Our target was an AAA domain-containing protein from Helicobacter: MNQAHNLESMMKSPRKTTAKFIAVTSGKGGVGKSNISANLAYCLHKMGYRVGVFDADIGLANLDLIFGVKTEKNILHALKGEVDFREVIYEIENGLYLIPGDSGEEILRYSSTNMIEDFAGDTDIWNLFDYVVVDTGAGISNMTQAFLRASDYIIVITTPEPSSKTDAYAMLKVNSKFTNECMMLVNMANTQTQITQVFDTIYKVAQKNIPGLRLQLLGGFTVNNALKQAILRRKIMCKVEPNNIFSTAMQTIAKRLVDKMEHNMLEKPTETVGSFFKRILGYL

We started from this 63-residue minibinder: DDDDDDDDDRRDDRIIRRLIRRLRRITSDEELEDLLESLSSYGDDFFRRFLKYLRRDDDRRRR

In silico complex, binder last:
């Protein structure tokens, strides 16, 4: 029952800037997307930022199980007016919060109601966070693309598998209609050298065939048994083994991401201010 | 609106199935680059359908 108290405390100490939304996406399942989203959010939180995690990958026992948080109501219940929006922000620990989502079809069903417009205009809620990691659904549904389009930064997850690289390329090509910048994480590599090889293969074709796209390698992770066990037990590797090679790689990636976002803040307009969901509604 | 392009959809589906069969046989980065180059000439609707088929193929390969 500390969630409402901690959230209220956050609201009484507002930030001067609005939250930045970081979408984590992939073309297919099985690439470790939710695990990466959880660990990235955890590492950002440990850097001292107020971090929200929006679970937009609906219908699976995902981030709530990974974070070990009991969630009974989600964003759809708030959109229906059944609960206050603040009740669907669940504390994982102080400064790290989960916002559980629901199916994209149910959210779309209520997208024209007064409740969703009131929610989308509630800037006080989005000022609670420095960063919001948006764990999108796999694939290229209209709802997934609306989340990507509304986000400030997009991270595409891939692996060394040929089908995963093909999915990642297709995602880049489709998303190039609305974004000219994307970052890539390579998961499940056998070696550090393979991380750059995977990226270079995709980058070579993307540079030739998707003009104007700025694609950057944010980093990657090699396979290891401790990570496999943490994933099976639904533990946050960065929390339970902070010195594991996966965890140190994620910490470096989180720092690299923040450095990139802070440099871009000085050059980019503030059009990301306000209602992330209002932008999503406009794209649907 | 209800643009029923069944012939175009059937042609695209045949192309997609060929690409997926080709993908299953890839053993080198060069072969993958060639496949990705082939994909690059298609529009958004093709890629959306391609990803759907590729997801189904991955499920079947799980065996």
């Amino acid at each position: 029952m500390n969630q409402a108290h901690n959230l209220e405390s956050m609201m009484k100490s507002p930030r001067k800037t609005t939250a930045k939304f970081i979408a984590v996406t992939s073309g297919k399942g099985g690439v470790g997307k939710s695990n990466i989203s959880a660990n990235l959010a955890y590492c950002l939180h440990k850097m001292g930022y107020r971090v929200g995690v929006f679970d937009a990958d609906i219908g699976l026992a995902n981030l709530d199980l990974i974070f070990g948080v009991k969630t009974e109501k989600n964003i759809l219940h708030a959109l229906k007016g059944e609960v206050d929006f603040r009740e669907v922000i669940y504390e994982i620990e102080n400064g790290l919060y989960l916002i559980p989502g629901d199916s994209g079809e149910e959210i779309l069903r209520y997208s024209s109601t007064n409740m969703i417009e009131d929610f989308a205009g509630d800037t006080d809620i989005w000022n609670l966070f420095d960063y919001v990691v948006v764990d999108t659904g796999a694939g290229i549904s209209n709802m997934t693309q609306a989340f990507l389009r509304a986000s400030d930064y997009i991270i595409v997850i891939t692996t060394p598998e040929p089908s995963s690289k093909t999915d990642a390329y297709a995602m880049l090509k489709v998303n190039s209609k609305f974004t000219n910048e994307c970052m890539m994480l390579v998961n499940m590599a056998n070696t550090q050298t393979q991380i750059t090889q995977v990226f270079d293969t995709i980058y070579k074709v993307a540079q030739k065939n998707i003009p104007g796209l700025r694609l950057q390698l944010l980093g990657g992770f090699t396979v290891n048994n401790a990570l496999k066990q943490a994933i099976l037990r639904r533990k946050i590797m960065c929390k339970v083994e902070p010195n594991n090679i996966f965890s140190t790689a994620m910490q470096t990636i989180a720092k690299r991401l923040v450095d990139k976002m802070e440099h871009n803040m000085l050059e980019k307009p503030t059009e990301t201010v306000g209602s992330f969901f209002k932008r999503i509604l406009g794209y649907l | 609106d209800d643009d029923d392009d069944d012939d175009d959809d059937r042609r695209d589906d045949r192309i997609i199935r060929r690409l997926i069969r080709r993908l299953r046989r890839i053993t080198s980065d060069e072969e993958l680059e060639d496949l990705l180059e082939s994909l690059s000439s298609y529009g958004d609707d093709f890629f959306r359908r391609f990803l759907k088929y590729l997801r189904r193929d991955d499920d079947r390969r799980r065996r």

Every structure and every verdict on binding here came from computation, not experiment.

Round one made two swaps in the binder, E37->F and D44->E. E37, on helix 2, had formed a salt bridge with the target's K208 and a hydrogen bond with its N209, while D44, on helix 3, had paired with target K177. Together the swaps were expected to hurt, so the starting design remained the current lead. The phenylalanine lay against target V205, K208 and N209, and the glutamate touched only V174. Both salt bridges were gone, and the ring's packing apparently did not compensate.

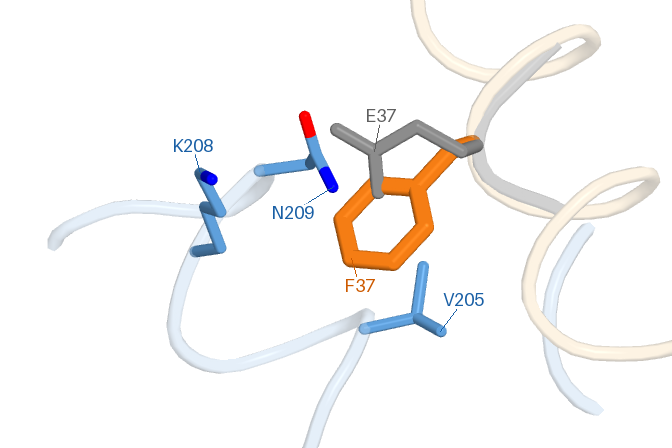
The E37->F swap beside target V205, K208 and N209, with the old side chain in gray, the new one in orange and target residues in blue. Dashes in these pictures mark polar contacts in a single prediction; some don't hold up in repeat predictions, and the text doesn't count them.

Round two combined E37->F with E33->R, replacing the helix 2 glutamates that had paired with target K208 and K204, respectively. This was expected to hurt badly. The binder could no longer be placed on the target with confidence. Plausibly, removing two negative charges and adding a positive one left it poorly matched to those lysines.

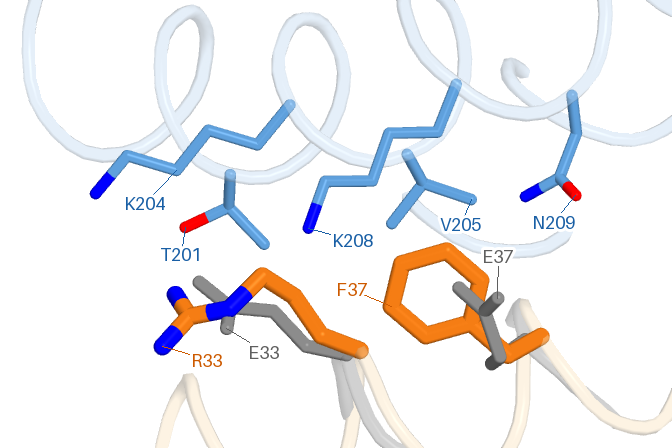
E37->F and E33->R, with target T201, K204, V205, K208 and N209.

In round three came R48->A, on helix 3. The arginine had rested on target I140 and made hydrogen bonds to that residue's backbone and to Q145. The expectation was that this swap would hurt. Alanine only grazed I140, and was probably too short to replace either the packing or the polar contacts.

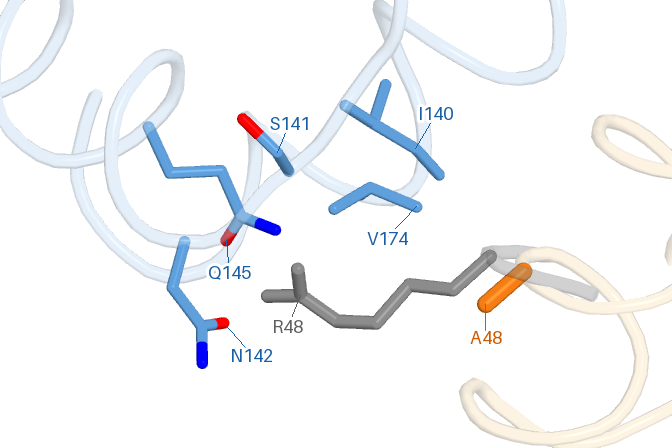
R48->A, with target I140, S141, N142, Q145 and V174.

Round four tried L32->N, at a helix 2 leucine that had leaned on target K165 and T201. It, too, was expected to hurt. Yet the asparagine touched target P162 and T201 and made a hydrogen bond to K165, and further contacts appeared elsewhere. The contacts alone did not explain the result; perhaps partly burying a polar amide cost more than its hydrogen bond returned.

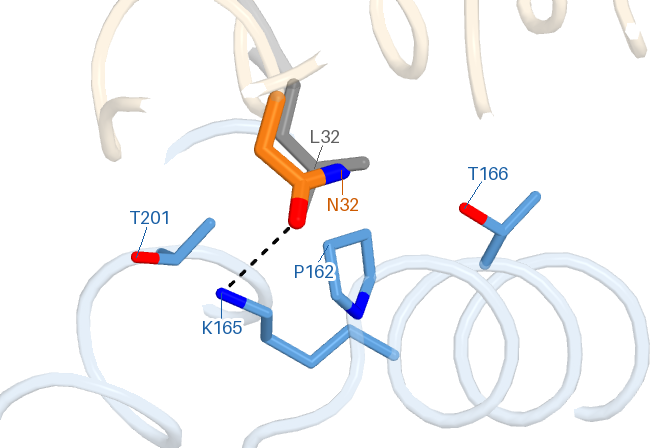
L32->N, with target P162, K165, T166 and T201.

Round five paired L36->F with R55->K. On helix 2, L36 had nestled among target T166, Y169 and V205; on helix 3, R55 had just brushed target A138 and G139. The pair was expected to hurt a great deal. Phenylalanine kept the leucine's partners and added target K165 and I202, while the lysine found no lasting contact. The larger ring may have crowded its site, although neither swap was tested alone.

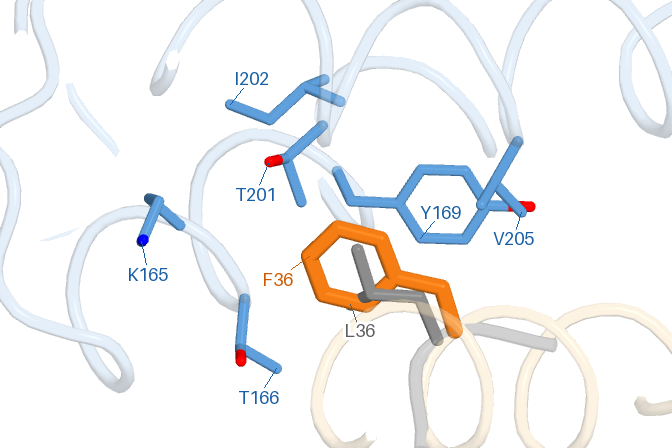
L36->F among target K165, T166, Y169, T201, I202 and V205.

Round six changed helix 3 with D44->A and L54->K. D44 had touched target V174 and formed a salt bridge with K177, and L54 had sat against target S163. These swaps were expected to help, and the design carrying both became the current lead.

The new lysine made a salt bridge with target D167 and a hydrogen bond with S163, despite lying near the target's positively charged K28. The alanine still touched K177. Elsewhere, binder F47 gained packing against target Y169, while binder S40 lost its hydrogen bond to that tyrosine. A lysine probably suited the polar patch around D167 better than a leucine had, but the credit belonged to the pair.

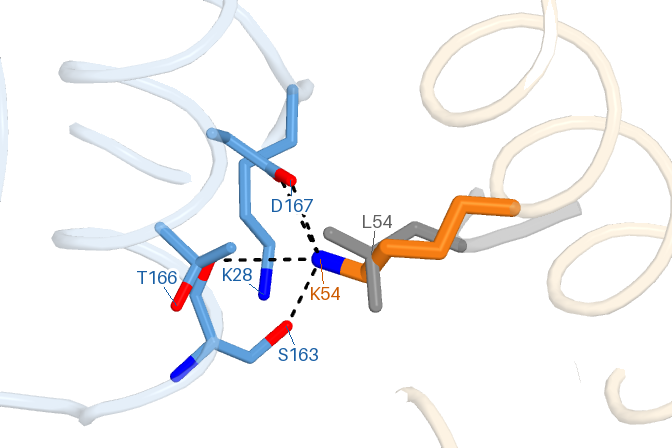
L54->K, with target K28, S163, T166 and D167.

Round seven returned to binder position 48 with R48->I. In the current lead, the arginine lay against target I140 and V174, without its earlier hydrogen bonds. Isoleucine was expected to help, and it was carried forward alongside A44 and K54. It packed against target Q145 and V174, while binder K52 settled onto target I140 and binder Y42 gained a backbone hydrogen bond with target K173. Set beside the earlier alanine, this suggested that the position needed enough bulk to pack but could do without a charge, though the two swaps were made in different designs.

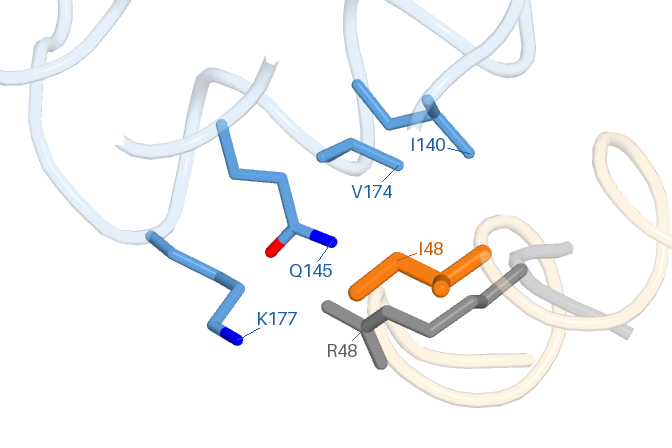
R48->I, with target I140, Q145, V174 and K177.

Round eight was S40->G, on helix 2. The serine had made a backbone hydrogen bond with target K173 and touched N209. The swap was expected to make little difference, and the current lead stood. Glycine only skimmed those two residues, but binder L36 gained a backbone hydrogen bond with target N209, which may have offset the loss.

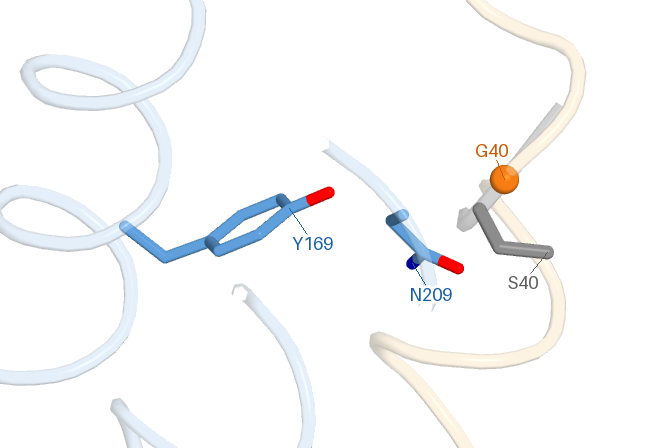
S40->G, with target Y169 and N209.

Round nine shortened an acidic side chain with E37->D. The glutamate had lain against target V205 and paired with K208. This was expected neither to help nor to hurt, and it was not kept. Aspartate preserved the salt bridge and traded the V205 contact for a hydrogen bond to target N209, so charge seemed to matter more here than length.

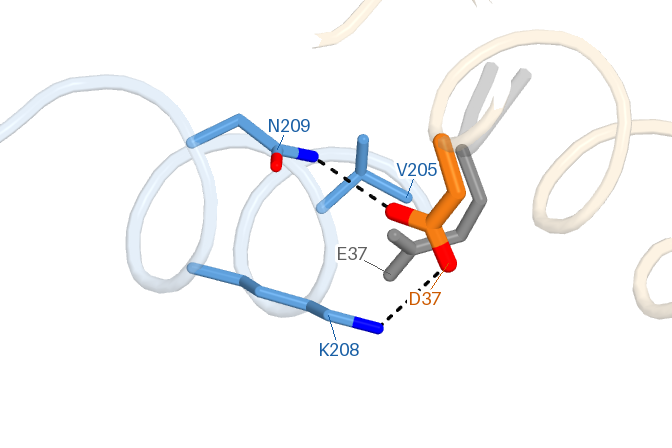
E37->D, with target V205, K208 and N209.

Round ten moved to helix 1 for R10->A, at an arginine with no persistent contact with the target. No real change in binding was expected. The alanine also stayed clear of the target, which was the likely reason.

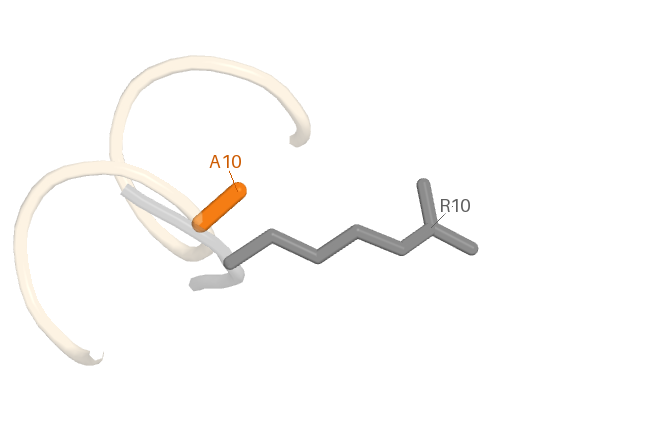
R10->A, with no target residue near enough to be drawn.

Round eleven put E37->D together with K52->R. Binder E37 had been paired with target K208, and K52, on helix 3, had rested on target I140. The combination was expected to leave binding about where it was. Aspartate again held the salt bridge, and the arginine made hydrogen bonds to target N142 and the backbone of I140. Exchanging packing for those bonds appeared to be an even trade.

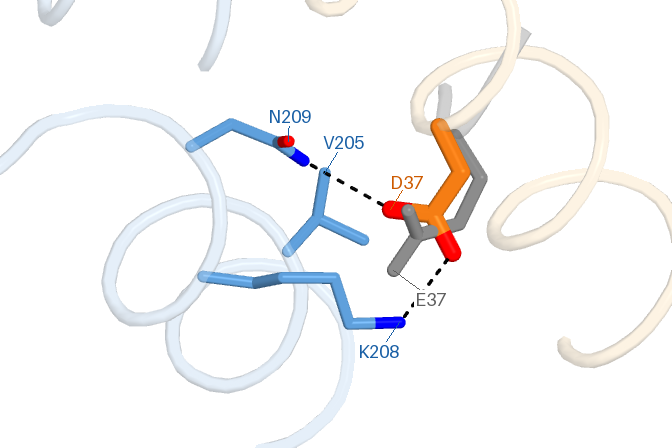
The E37->D swap of this pair, beside target V205, K208 and N209.

Round twelve tested K52->R alone, again replacing the lysine that lay on target I140. Its expected effect was negligible, and the current lead kept its lysine. The same hydrogen bonds to I140 and N142 formed, perhaps offering little advantage over bonds those groups could already make with water.

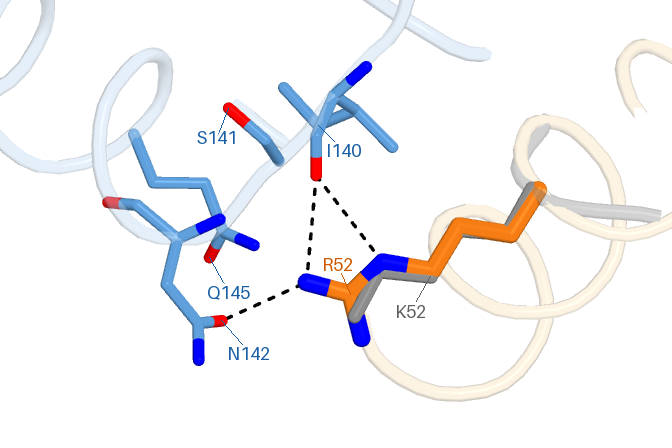
K52->R, with target I140, S141, N142 and Q145.

Round thirteen joined S40->G to K52->R, changing the serine beside target K173 and N209 and the lysine beside target I140. Once more, binding was expected to stay much the same. Each new residue behaved as it had alone, although binder Y42 lost its backbone hydrogen bond with K173. These sites seemed to tolerate some reshuffling of polar contacts.

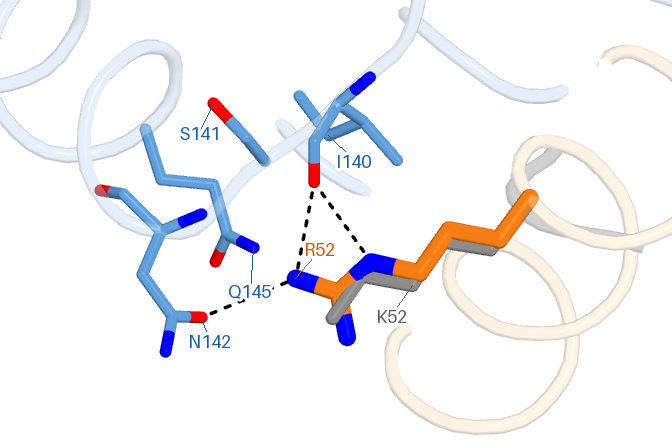
The K52->R swap of this pair, beside target I140, S141, N142 and Q145.

Round fourteen brought F50->D and R55->K, both on helix 3. F50 had covered target T166 and A170, and R55 had leaned on target A138. These swaps were expected to hurt severely. The aspartate lost the ring's packing and put a negative charge near target D167, while the new lysine had no stable partner. Binder K54 also lost its hydrogen bond to target S163. Lost packing and charge repulsion offered a likely explanation, though R55->K may have contributed.

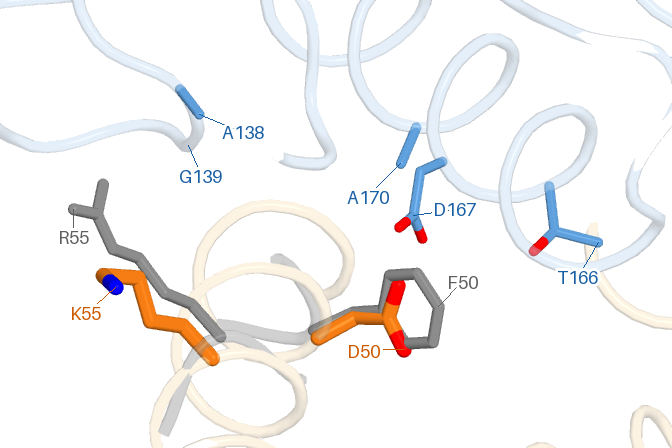
F50->D and R55->K, with target A138, G139, T166, D167 and A170.

Round fifteen made the swap R62->G near the binder's C-terminus, where the arginine had no regular partner on the target. It was expected to be roughly neutral. Glycine found no partner either, suggesting that this end of helix 3 contributed little to the interface.

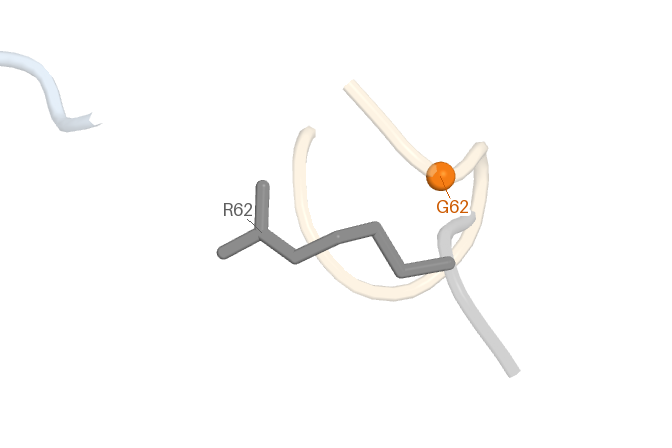
R62->G, with no target residue close enough to appear.

Round sixteen combined E33->K with Y42->N. E33 had formed a salt bridge with target K204, and Y42, in the loop between helices 2 and 3, had made a backbone hydrogen bond with target K173. The expectation was that they would hurt greatly. No reliable bound arrangement emerged, so there were no new contacts to inspect. As in round two, a positive residue at binder position 33 may have repelled K204, but both rounds included a second swap.

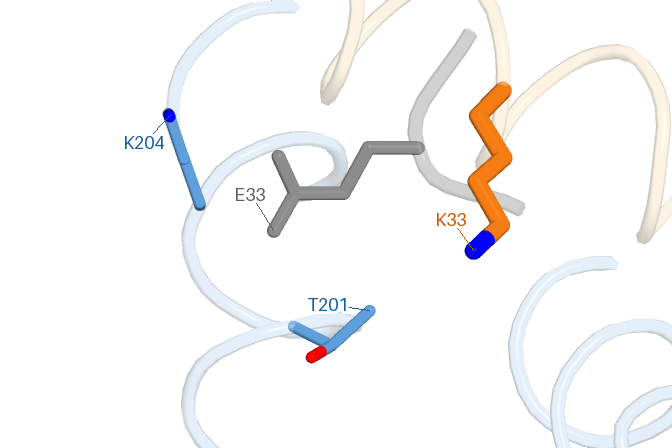
E33->K beside target T201 and K204, with the variant overlaid on the earlier design's pose.

Round seventeen paired L35->H with L51->A. On helix 2, L35 had only grazed target T166, while on helix 3, L51 had sat among target G27, I140, D167, A170 and M171. This pair was expected to hurt by a wide margin. Histidine touched T166 just as lightly, but alanine retained only I140, and the binder's neighboring F50 and K52 lost contacts too. Emptying the space that L51 had filled was the likelier cause, although the histidine might also have disturbed the binder's own fold.

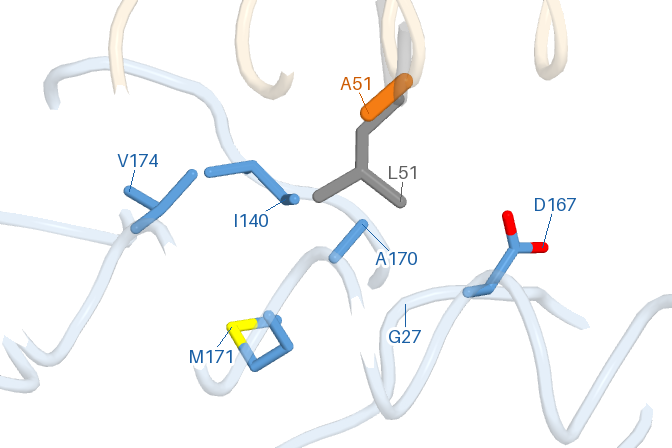
L51->A among target G27, I140, D167, A170, M171 and V174.

The best design overall was therefore the one from round seven, carrying D44->A, R48->I and L54->K. It was predicted to bind better than the starting design, and its interface was modelled with confidence.

Its sequence was: DDDDDDDDDRRDDRIIRRLIRRLRRITSDEELEDLLESLSSYGADFFIRFLKYKRRDDDRRRR

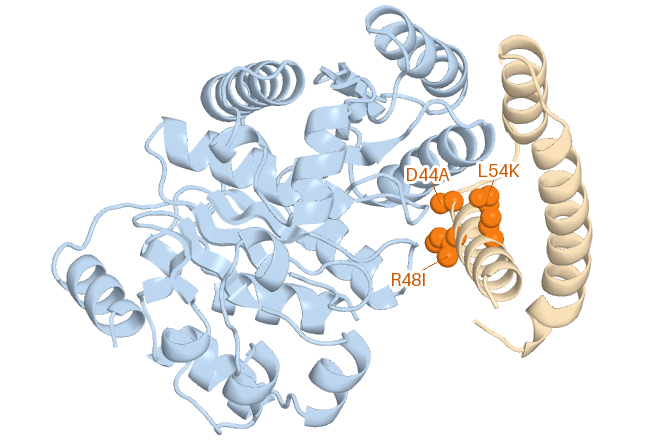
The whole final complex, with the target in pale blue, the binder in pale orange and the side chains that differ from the start as orange spheres.

So what did this target want from a binder? The predictions favored a hydrophobic center built from helices 2 and 3. On the binder, that meant L36 against target T166, Y169 and V205, the rings of F47 and F50 around target A170, and L51 reaching toward target I140 and M171. Leucine was preferred to asparagine at binder position 32, and isoleucine to arginine at 48, beside target Q145 and V174.

Around that center, they favored complementary charges: acidic binder residues at 29, 33, 37 and 45 facing target K165, K204, K208 and K177, respectively, with either acid serving at 37. A lysine at binder position 54, facing target D167, was favored together with alanine at 44. Positions 29, 45 and 47 were never varied, so their roles rested on modelled contacts alone, while the swaps tried at 10, 40, 52 and 62 mattered little.

The predictions argued against cutting binder position 48 down to alanine. With less certainty, because the swaps came in pairs, they also argued against a positive charge at 33, phenylalanine at 36 or 37, an acid at 50, a small side chain at 51 and lysine in place of R55.